Side-chain replacements in a minibinder against Protein yippee-like

The target is Protein yippee-like, from Euteleostomi.

Target sequence: MVKMTKSKTFQAYLPNCHRTYSCVHCRAHLANHDELISKSFQGSQGRAYLFNSVVNVGCGPAEERVLLTGLHAVADIYCENCKTTLGWKYEHAFESSQKYKEGKFIIELAHMIKDNGWE

Starting binder sequence: GYLYRIKRMLYEHISDLRLMADYLAEFADPRDIRIVRRKLDEAESKLERIDVDRMEERRIMRLYRVINNELYEILSMLREIHRRQ

A model of the two together, with the target as the first chain:
Amino acid sequence: MVKMTKSKTFQAYLPNCHRTYSCVHCRAHLANHDELISKSFQGSQGRAYLFNSVVNVGCGPAEERVLLTGLHAVADIYCENCKTTLGWKYEHAFESSQKYKEGKFIIELAHMIKDNGWE
Amino acid sequence: GYLYRIKRMLYEHISDLRLMADYLAEFADPRDIRIVRRKLDEAESKLERIDVDRMEERRIMRLYRVINNELYEILSMLREIHRRQ
Repeated sequence: MVKMTKSKTFQAYLPNCHRTYSCVHCRAHLANHDELISKSFQGSQGRAYLFNSVVNVGCGPAEERVLLTGLHAVADIYCENCKTTLGWKYEHAFESSQKYKEGKFIIELAHMIKDNGWE
Repeated sequence: GYLYRIKRMLYEHISDLRLMADYLAEFADPRDIRIVRRKLDEAESKLERIDVDRMEERRIMRLYRVINNELYEILSMLREIHRRQ
């Protein structure tokens, strides 16, 4: 069933003059291109981007995960508006050499579209 | 199944190492980073070519082991690069 919707109210909107990534499902703004740190991620679900900050993104519980680089606390993230899964967030790095990851968000490209300001 | 879970885990390891390489690229010798990135690309290519649905399990597990060993070698390289900073 498809509903006509602009009806969903987003929690936050990004400035209209910036290149914006939005949720592919509900078009909620997710991130400003200016916050993009890296396009170098490749997962089994396709490419993913690393952002310094995001909007309209909720976090699940942080769980400890042992990566090759050491112990981390990682949380799944989802679109706050439509609840679709987006990727993950590095909540904490237990090794001091890995603290550069803290607070960073990984969003899989399959869950985003380029929405505003890309011309 | 468990073969898909291992494949996902190896992709996560590759992403983790790429993040470290990208961080170090801000101040490390670009020649060292280029070598690391090439090795990561090669490992990822090997992983991408593994067809869990069509290949024999024993062959898949051997390839996973090879890739895993390569990722530890890359981690060792990245730790050495970091130490020199």

Every structure and outcome here is a computed prediction, and none has been measured.

The first design is Y2R+E44K, in binder helices 1 and 2, where neither original residue keeps steady contact with the target. Its predicted binding underperforms the starting sequence, which remains the incumbent. R2 finds no partner, K44 grazes target Q42, and binder R8 now rests on target S44. These contacts do not explain the loss.

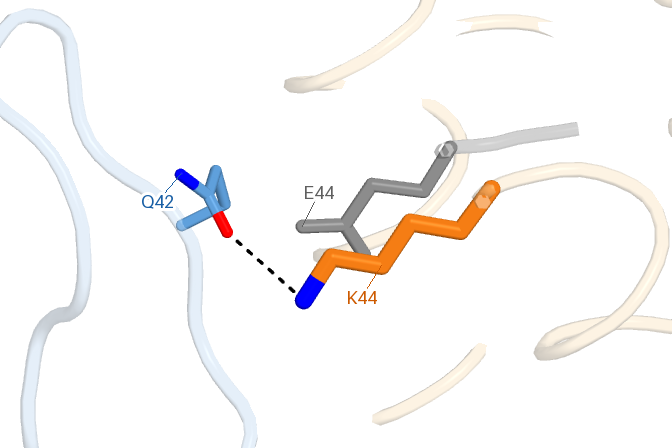
E44K beside target Q42, with the old side chain gray, the new one orange and target residues blue. These views use one predicted model apiece and draw its polar contacts as dashes; the text goes by what most predictions agree on, which may be fewer bonds.

L19R+D22H alters helix 1, where L19 nestles among target F41, L50, Y90, Y100 and K101, and D22 hydrogen-bonds to target S38. The prediction is a large loss, with no reliable placement of the binder. A charged arginine probably suits this largely hydrophobic pocket poorly, though D22H may contribute.

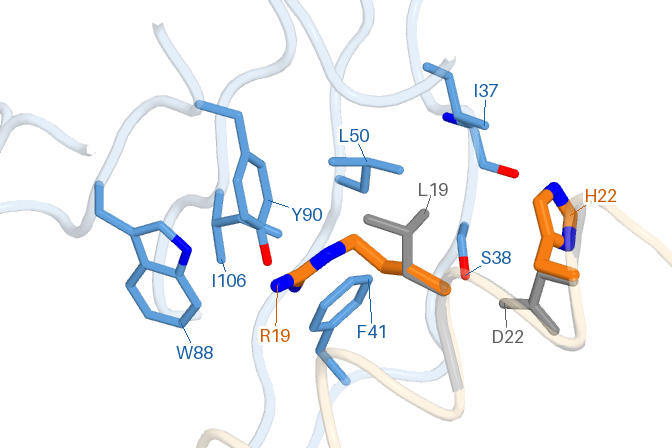
L19R+D22H laid onto the earlier pose, near target S38, F41, L50 and Y90.

L17T+Y72M changes residues in helices 1 and 3 that both lean on target L68. Modelled against the target, it loses affinity. M72 keeps that contact, but T17 only skims L68. Despite new contacts elsewhere, binder D16 loses its hydrogen bond to the target T69 backbone. The smaller, more polar threonine may cover L68 less well.

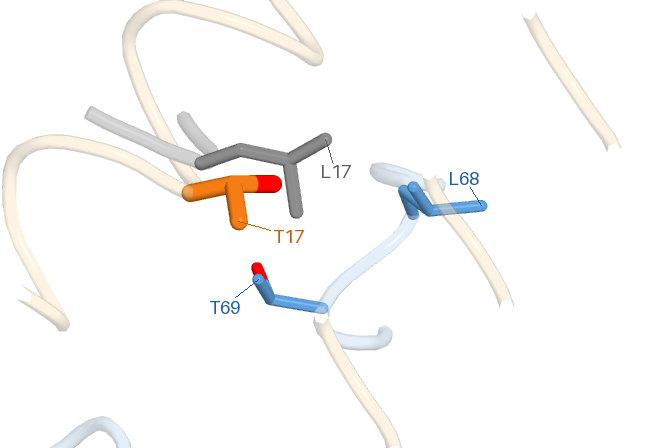
L17T with target L68 and T69.

H13E+Y72Q also replaces two residues lying against target L68. It yields a tighter predicted binder and becomes the incumbent. E13 contacts target L67 and L68 and hydrogen-bonds to the L68 backbone, while Q72 hardly reaches L68. Binder D16 trades its bond to the target T69 backbone for one to Y90. A carboxylate accepting a backbone hydrogen bond could explain the gain, but neither replacement is tested alone.

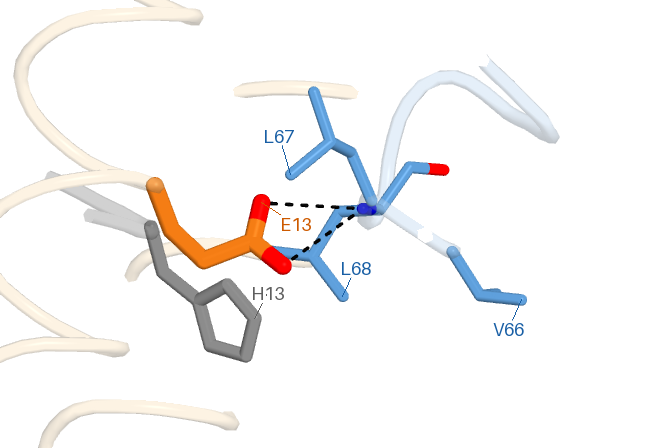
H13E with target V66, L67 and L68.

In L17F+L19K+E44K, the pocket leucine changes along with L17 and E44, which brush target T69 and Q42 respectively. Swap these in and the binder is expected to end up far weaker, without a dependable pose. As with arginine, the likely cost is burying a charge at position 19.

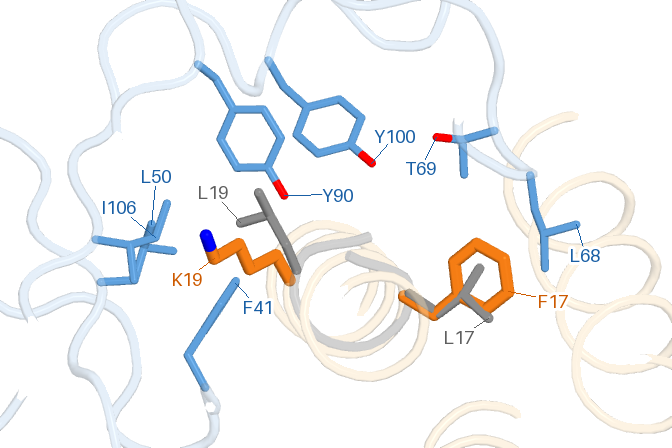
L19K and L17F laid onto the earlier pose, near target F41, L50, L68, T69 and Y90.

Next is E12Y+D16Q+N68D. Binder E12 forms a salt bridge with target R65, and binder N68 grazes target L68. D16 touches target L67, hydrogen-bonds to T69 and Y90, and pairs with K101. The variant's computed binding falls far below the incumbent's, and no convincing complex emerges. Neutral glutamine cannot preserve the K101 salt bridge, which makes it a plausible cause.

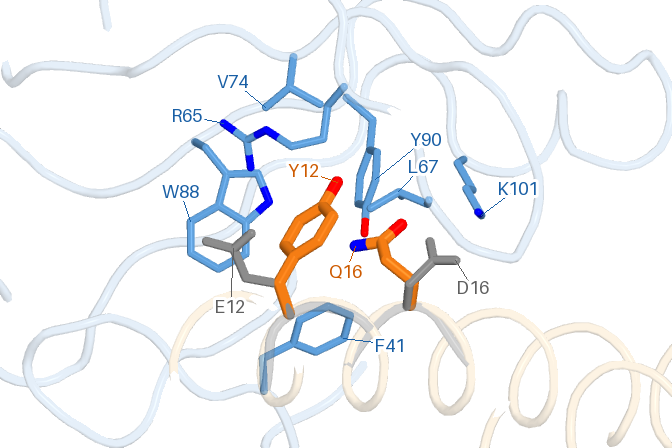
D16Q and E12Y laid onto the earlier pose, near target R65, L67, W88, Y90 and K101.

E13K+R79K replaces the glutamate bonded to the target L68 backbone and a helix 3 arginine that skims target L68 and T69. The predicted result is a loss. K13 still touches L68 but lacks the hydrogen bond, K79 has no lasting contact, and binder E12 loses its bridge to target R65. Lysine's side chain cannot accept a hydrogen bond, which may account for the decline.

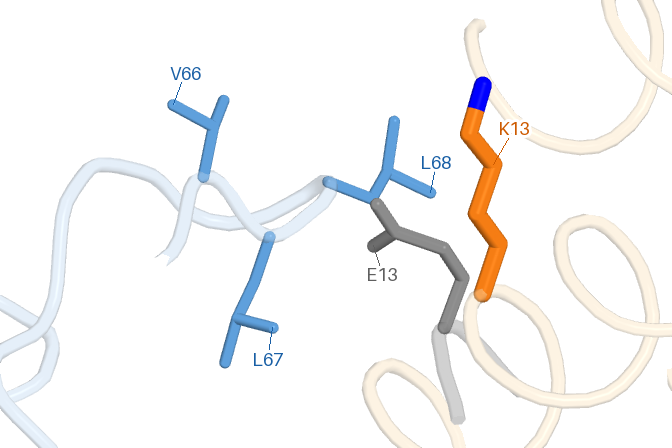
E13K with target V66, L67 and L68.

D16N+L75E changes the aspartate linking target T69, Y90 and K101, and a helix 3 leucine resting on target L68 and T69. Modelled affinity drops sharply, and the binder's position becomes uncertain. Asparagine keeps the aspartate's size without its charge, while glutamate brings charge to a nonpolar contact, so either could be responsible.

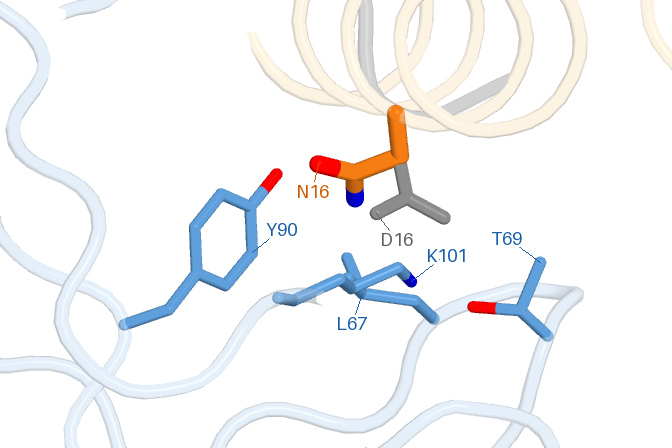
D16N laid onto the earlier pose, among target L67, T69, Y90 and K101.

In E13F+M20V, the outgoing glutamate holds the target L68 backbone and the methionine lies against target Y100. The pair yields a much looser predicted binder with no trustworthy pose. Phenylalanine cannot make the glutamate's hydrogen bond, and a short, branched valine may both reach Y100 poorly and weaken the helix.

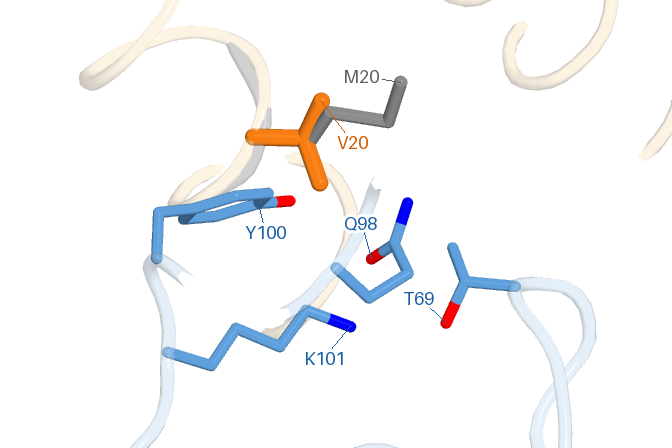
M20V laid onto the earlier pose, near target T69, Q98, Y100 and K101.

L17V+Y23L replaces a leucine in marginal contact with target T69 and a tyrosine set against target Y100. With these in, the binder is predicted to be far weaker and cannot be placed reliably. Losing the aromatic ring beside Y100 may matter, as may valine's low helix propensity.

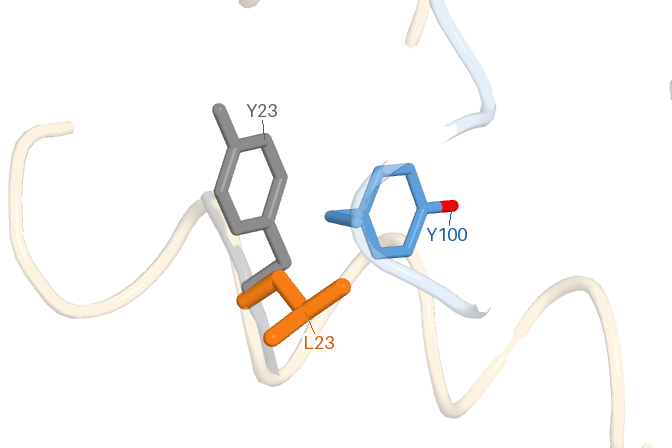
Y23L laid onto the earlier pose, beside target Y100.

R8E+D16G changes an arginine resting on target S44 and the aspartate paired with target K101. Its predicted binding greatly underperforms the incumbent, again without a settled pose. Glycine removes every side-chain interaction at position 16 and probably loosens the helix, although the charge reversal at 8 could add to the loss.

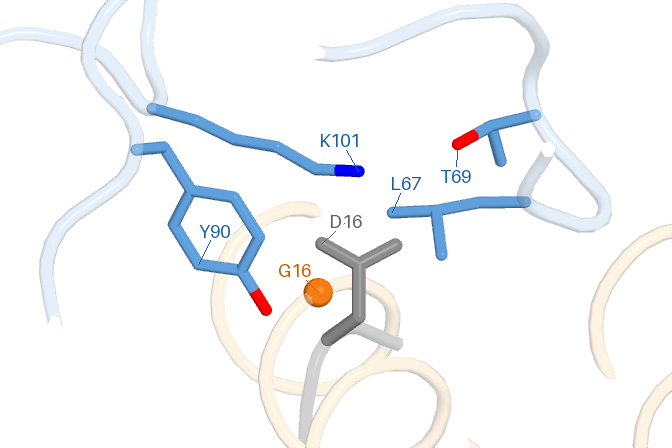
D16G with target L67, T69, Y90 and K101.

L17Y+L19A+N68S alters the pocket leucine and two residues at the fringes of target T69 and L68. The computed verdict is a large loss, with no well-defined complex. Alanine would leave much of the pocket empty, suggesting that position 19 needs bulk as well as nonpolar character, though it is not changed alone.

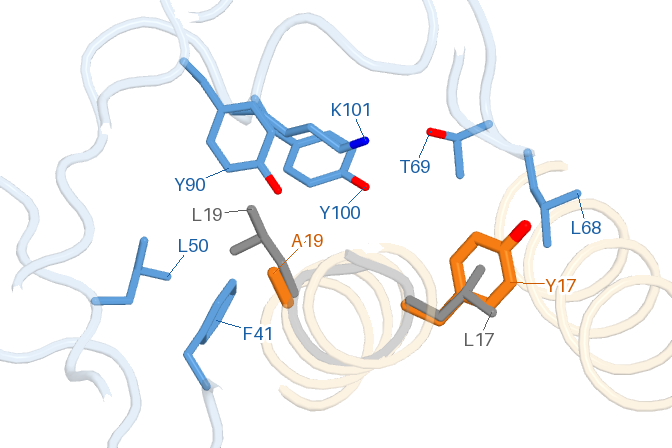
L19A and L17Y laid onto the earlier pose, near target F41, L50, L68, Y90 and Y100.

E12V+M20Y replaces the salt-bridge partner of target R65 and the methionine against target Y100. Modelled against the target, it gains affinity, and both replacements join the incumbent. V12 meets target W88, while Y20 keeps the Y100 contact. Nonpolar contact at 12, an aromatic pairing at 20, or both apparently outweigh the lost salt bridge.

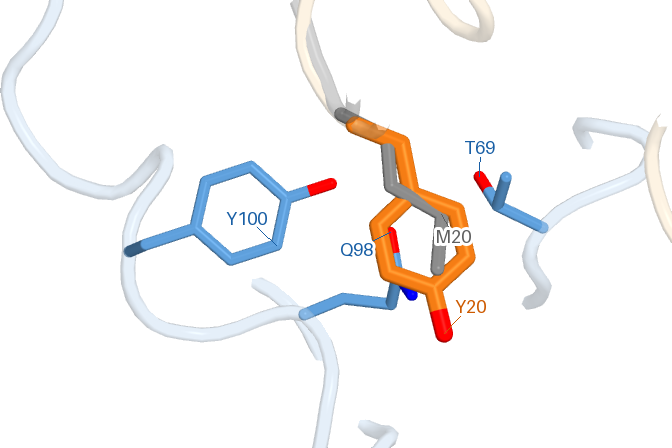
M20Y with target T69, Q98 and Y100.

V12S+Y20T revisits those positions, now touching target W88 and Y100. It yields a far looser binder in the prediction. S12 only brushes target R65 and L67, T20 hydrogen-bonds to Y100, and binder H82 leaves target S97. Small polar side chains seem to bury too little surface here, even with a new hydrogen bond.

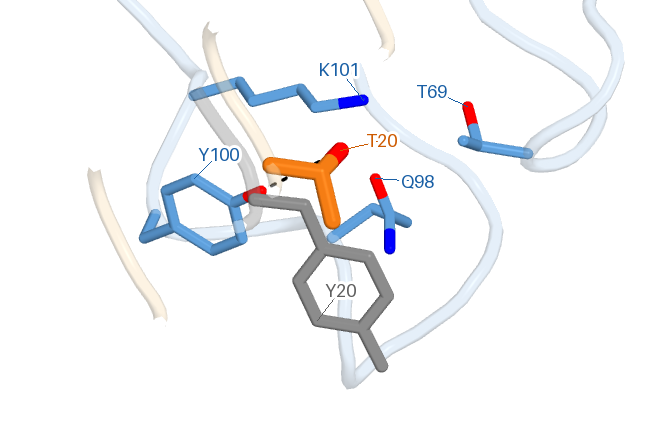
Y20T with target T69, Q98, Y100 and K101.

In Y2M+R8G+L63E, only R8 starts with a steady target contact, on S44. Swap these in and the binder ends up stronger by prediction, making this the incumbent. M2 and E63 find no steady partner and G8 scarcely meets S44, but binder V12 now settles against target G43 and S44. Removing the arginine may let that stretch approach, though effects of the other replacements on the binder's fold cannot be excluded.

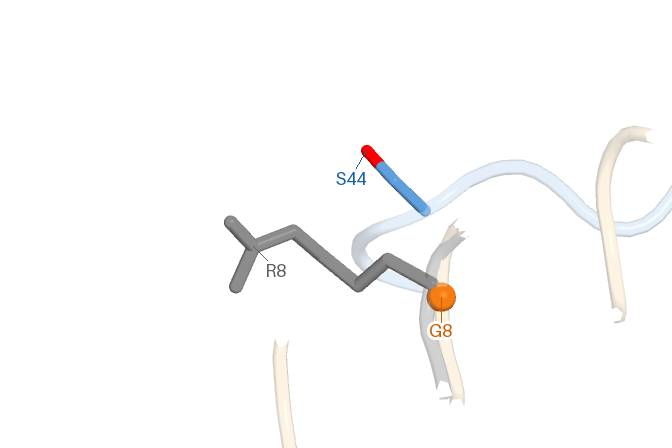
R8G beside target S44.

Y20F+L71Y changes the tyrosine against target Y100 and a helix 3 leucine against target L68. Its modelled binding falls short of the incumbent's. Both new residues keep those partners, and the F20 backbone hydrogen-bonds to Y100, but binder V12 loses target S44 and binder L19 loses target Y90. The missing hydroxyl or the extra bulk at 71 may disturb how helix 1 sits.

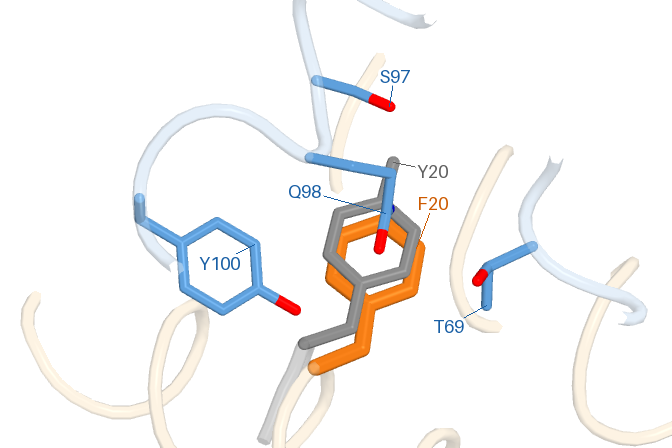
Y20F with target T69, S97, Q98 and Y100.

Y23H+Q72K replaces the other tyrosine on target Y100 and the glutamine skimming target L68. The binding prediction is essentially no change, so the incumbent stays. H23 still lies against Y100, and K72 makes fuller contact with L68. Histidine's flat ring can probably stand in for tyrosine, although the two replacements could offset each other.

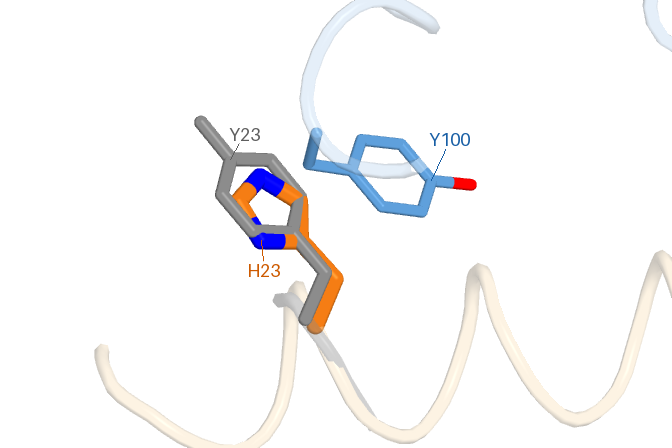
Y23H beside target Y100.

D16Y+Y23K changes the aspartate bonded to target T69, Y90 and K101, along with that same ring beside target Y100. Computed affinity shows a large loss, and no credible pose is found. Tyrosine is likely too bulky for the aspartate's site and lacks its charge, while lysine offers Y100 no ring.

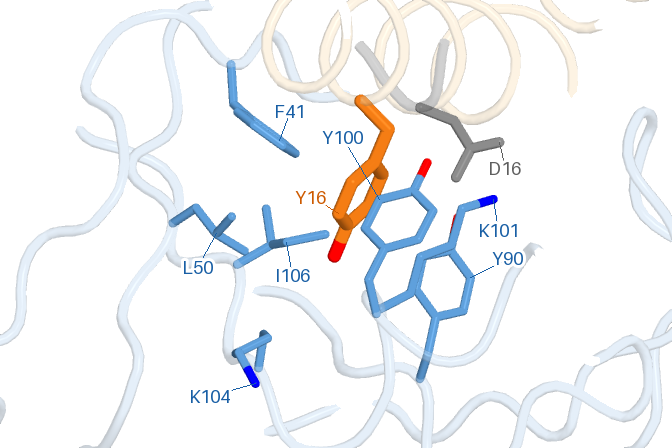
D16Y among target F41, Y90, Y100 and K101.

D16Y+E44K+L75E replaces the same aspartate, the glutamate grazing target Q42, and the leucine on target L68 and T69. It yields a much looser predicted binder, and the pose shifts. Y16 lies against target F41 and Y90, while K44 and E75 hydrogen-bond to target Q42 and H72 respectively. Binder V12 leaves target G43 and S44, and binder E13 leaves target L67. The new contacts apparently cannot repay these losses and that of the aspartate's polar network.

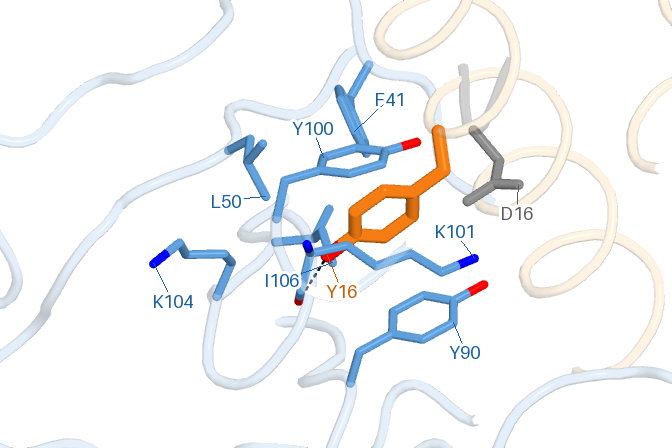
D16Y with target F41, L50, Y90 and K101.

The best design is therefore the one formed by Y2M+R8G+L63E, which also carries H13E+Y72Q and E12V+M20Y. It is predicted to bind far better than the start, with a confidently modelled interface.

Final binder sequence: GMLYRIKGMLYVEISDLRLYADYLAEFADPRDIRIVRRKLDEAESKLERIDVDRMEERRIMREYRVINNELQEILSMLREIHRRQ

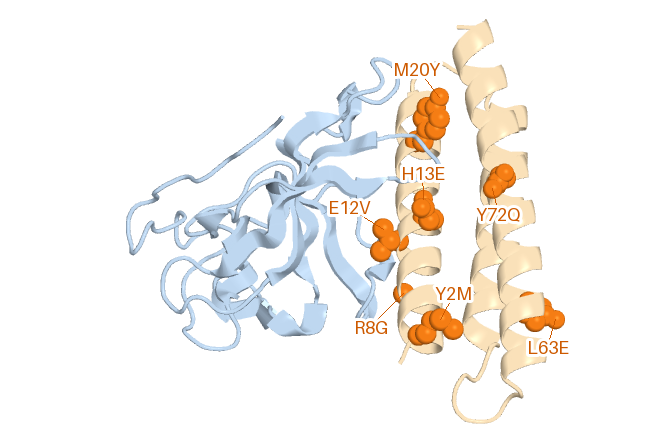
The whole final complex, with the target pale blue, the binder pale orange and side chains that differ from the start as orange spheres.

The predictions favor an interface carried by binder helix 1 and centered on D16 and L19. Position 16 appears to need a short carboxylate for target T69, Y90 and K101, and position 19 a substantial hydrophobic side chain for the pocket around target F41, L50, Y90 and Y100. Every design changing either fares far worse, although each includes other replacements.

Around them, the favored binder has glutamate at 13 for the target L68 backbone, valine at 12 near target G43 and S44, and rings against target Y100: tyrosine at 20 and tyrosine or perhaps histidine at 23. Binder Y11 and S15 engage the target's F41 and Q42 stretch, and binder H82 touches target S97, but these are never varied. Leucines at binder 71 and 75 help cover target L68. The predictions argue against charge or a cavity at 19, losing the aspartate at 16, lysine or phenylalanine at 13, small side chains at 20, losing the ring at 23, and glutamate at 75, even where new contacts appear in exchange.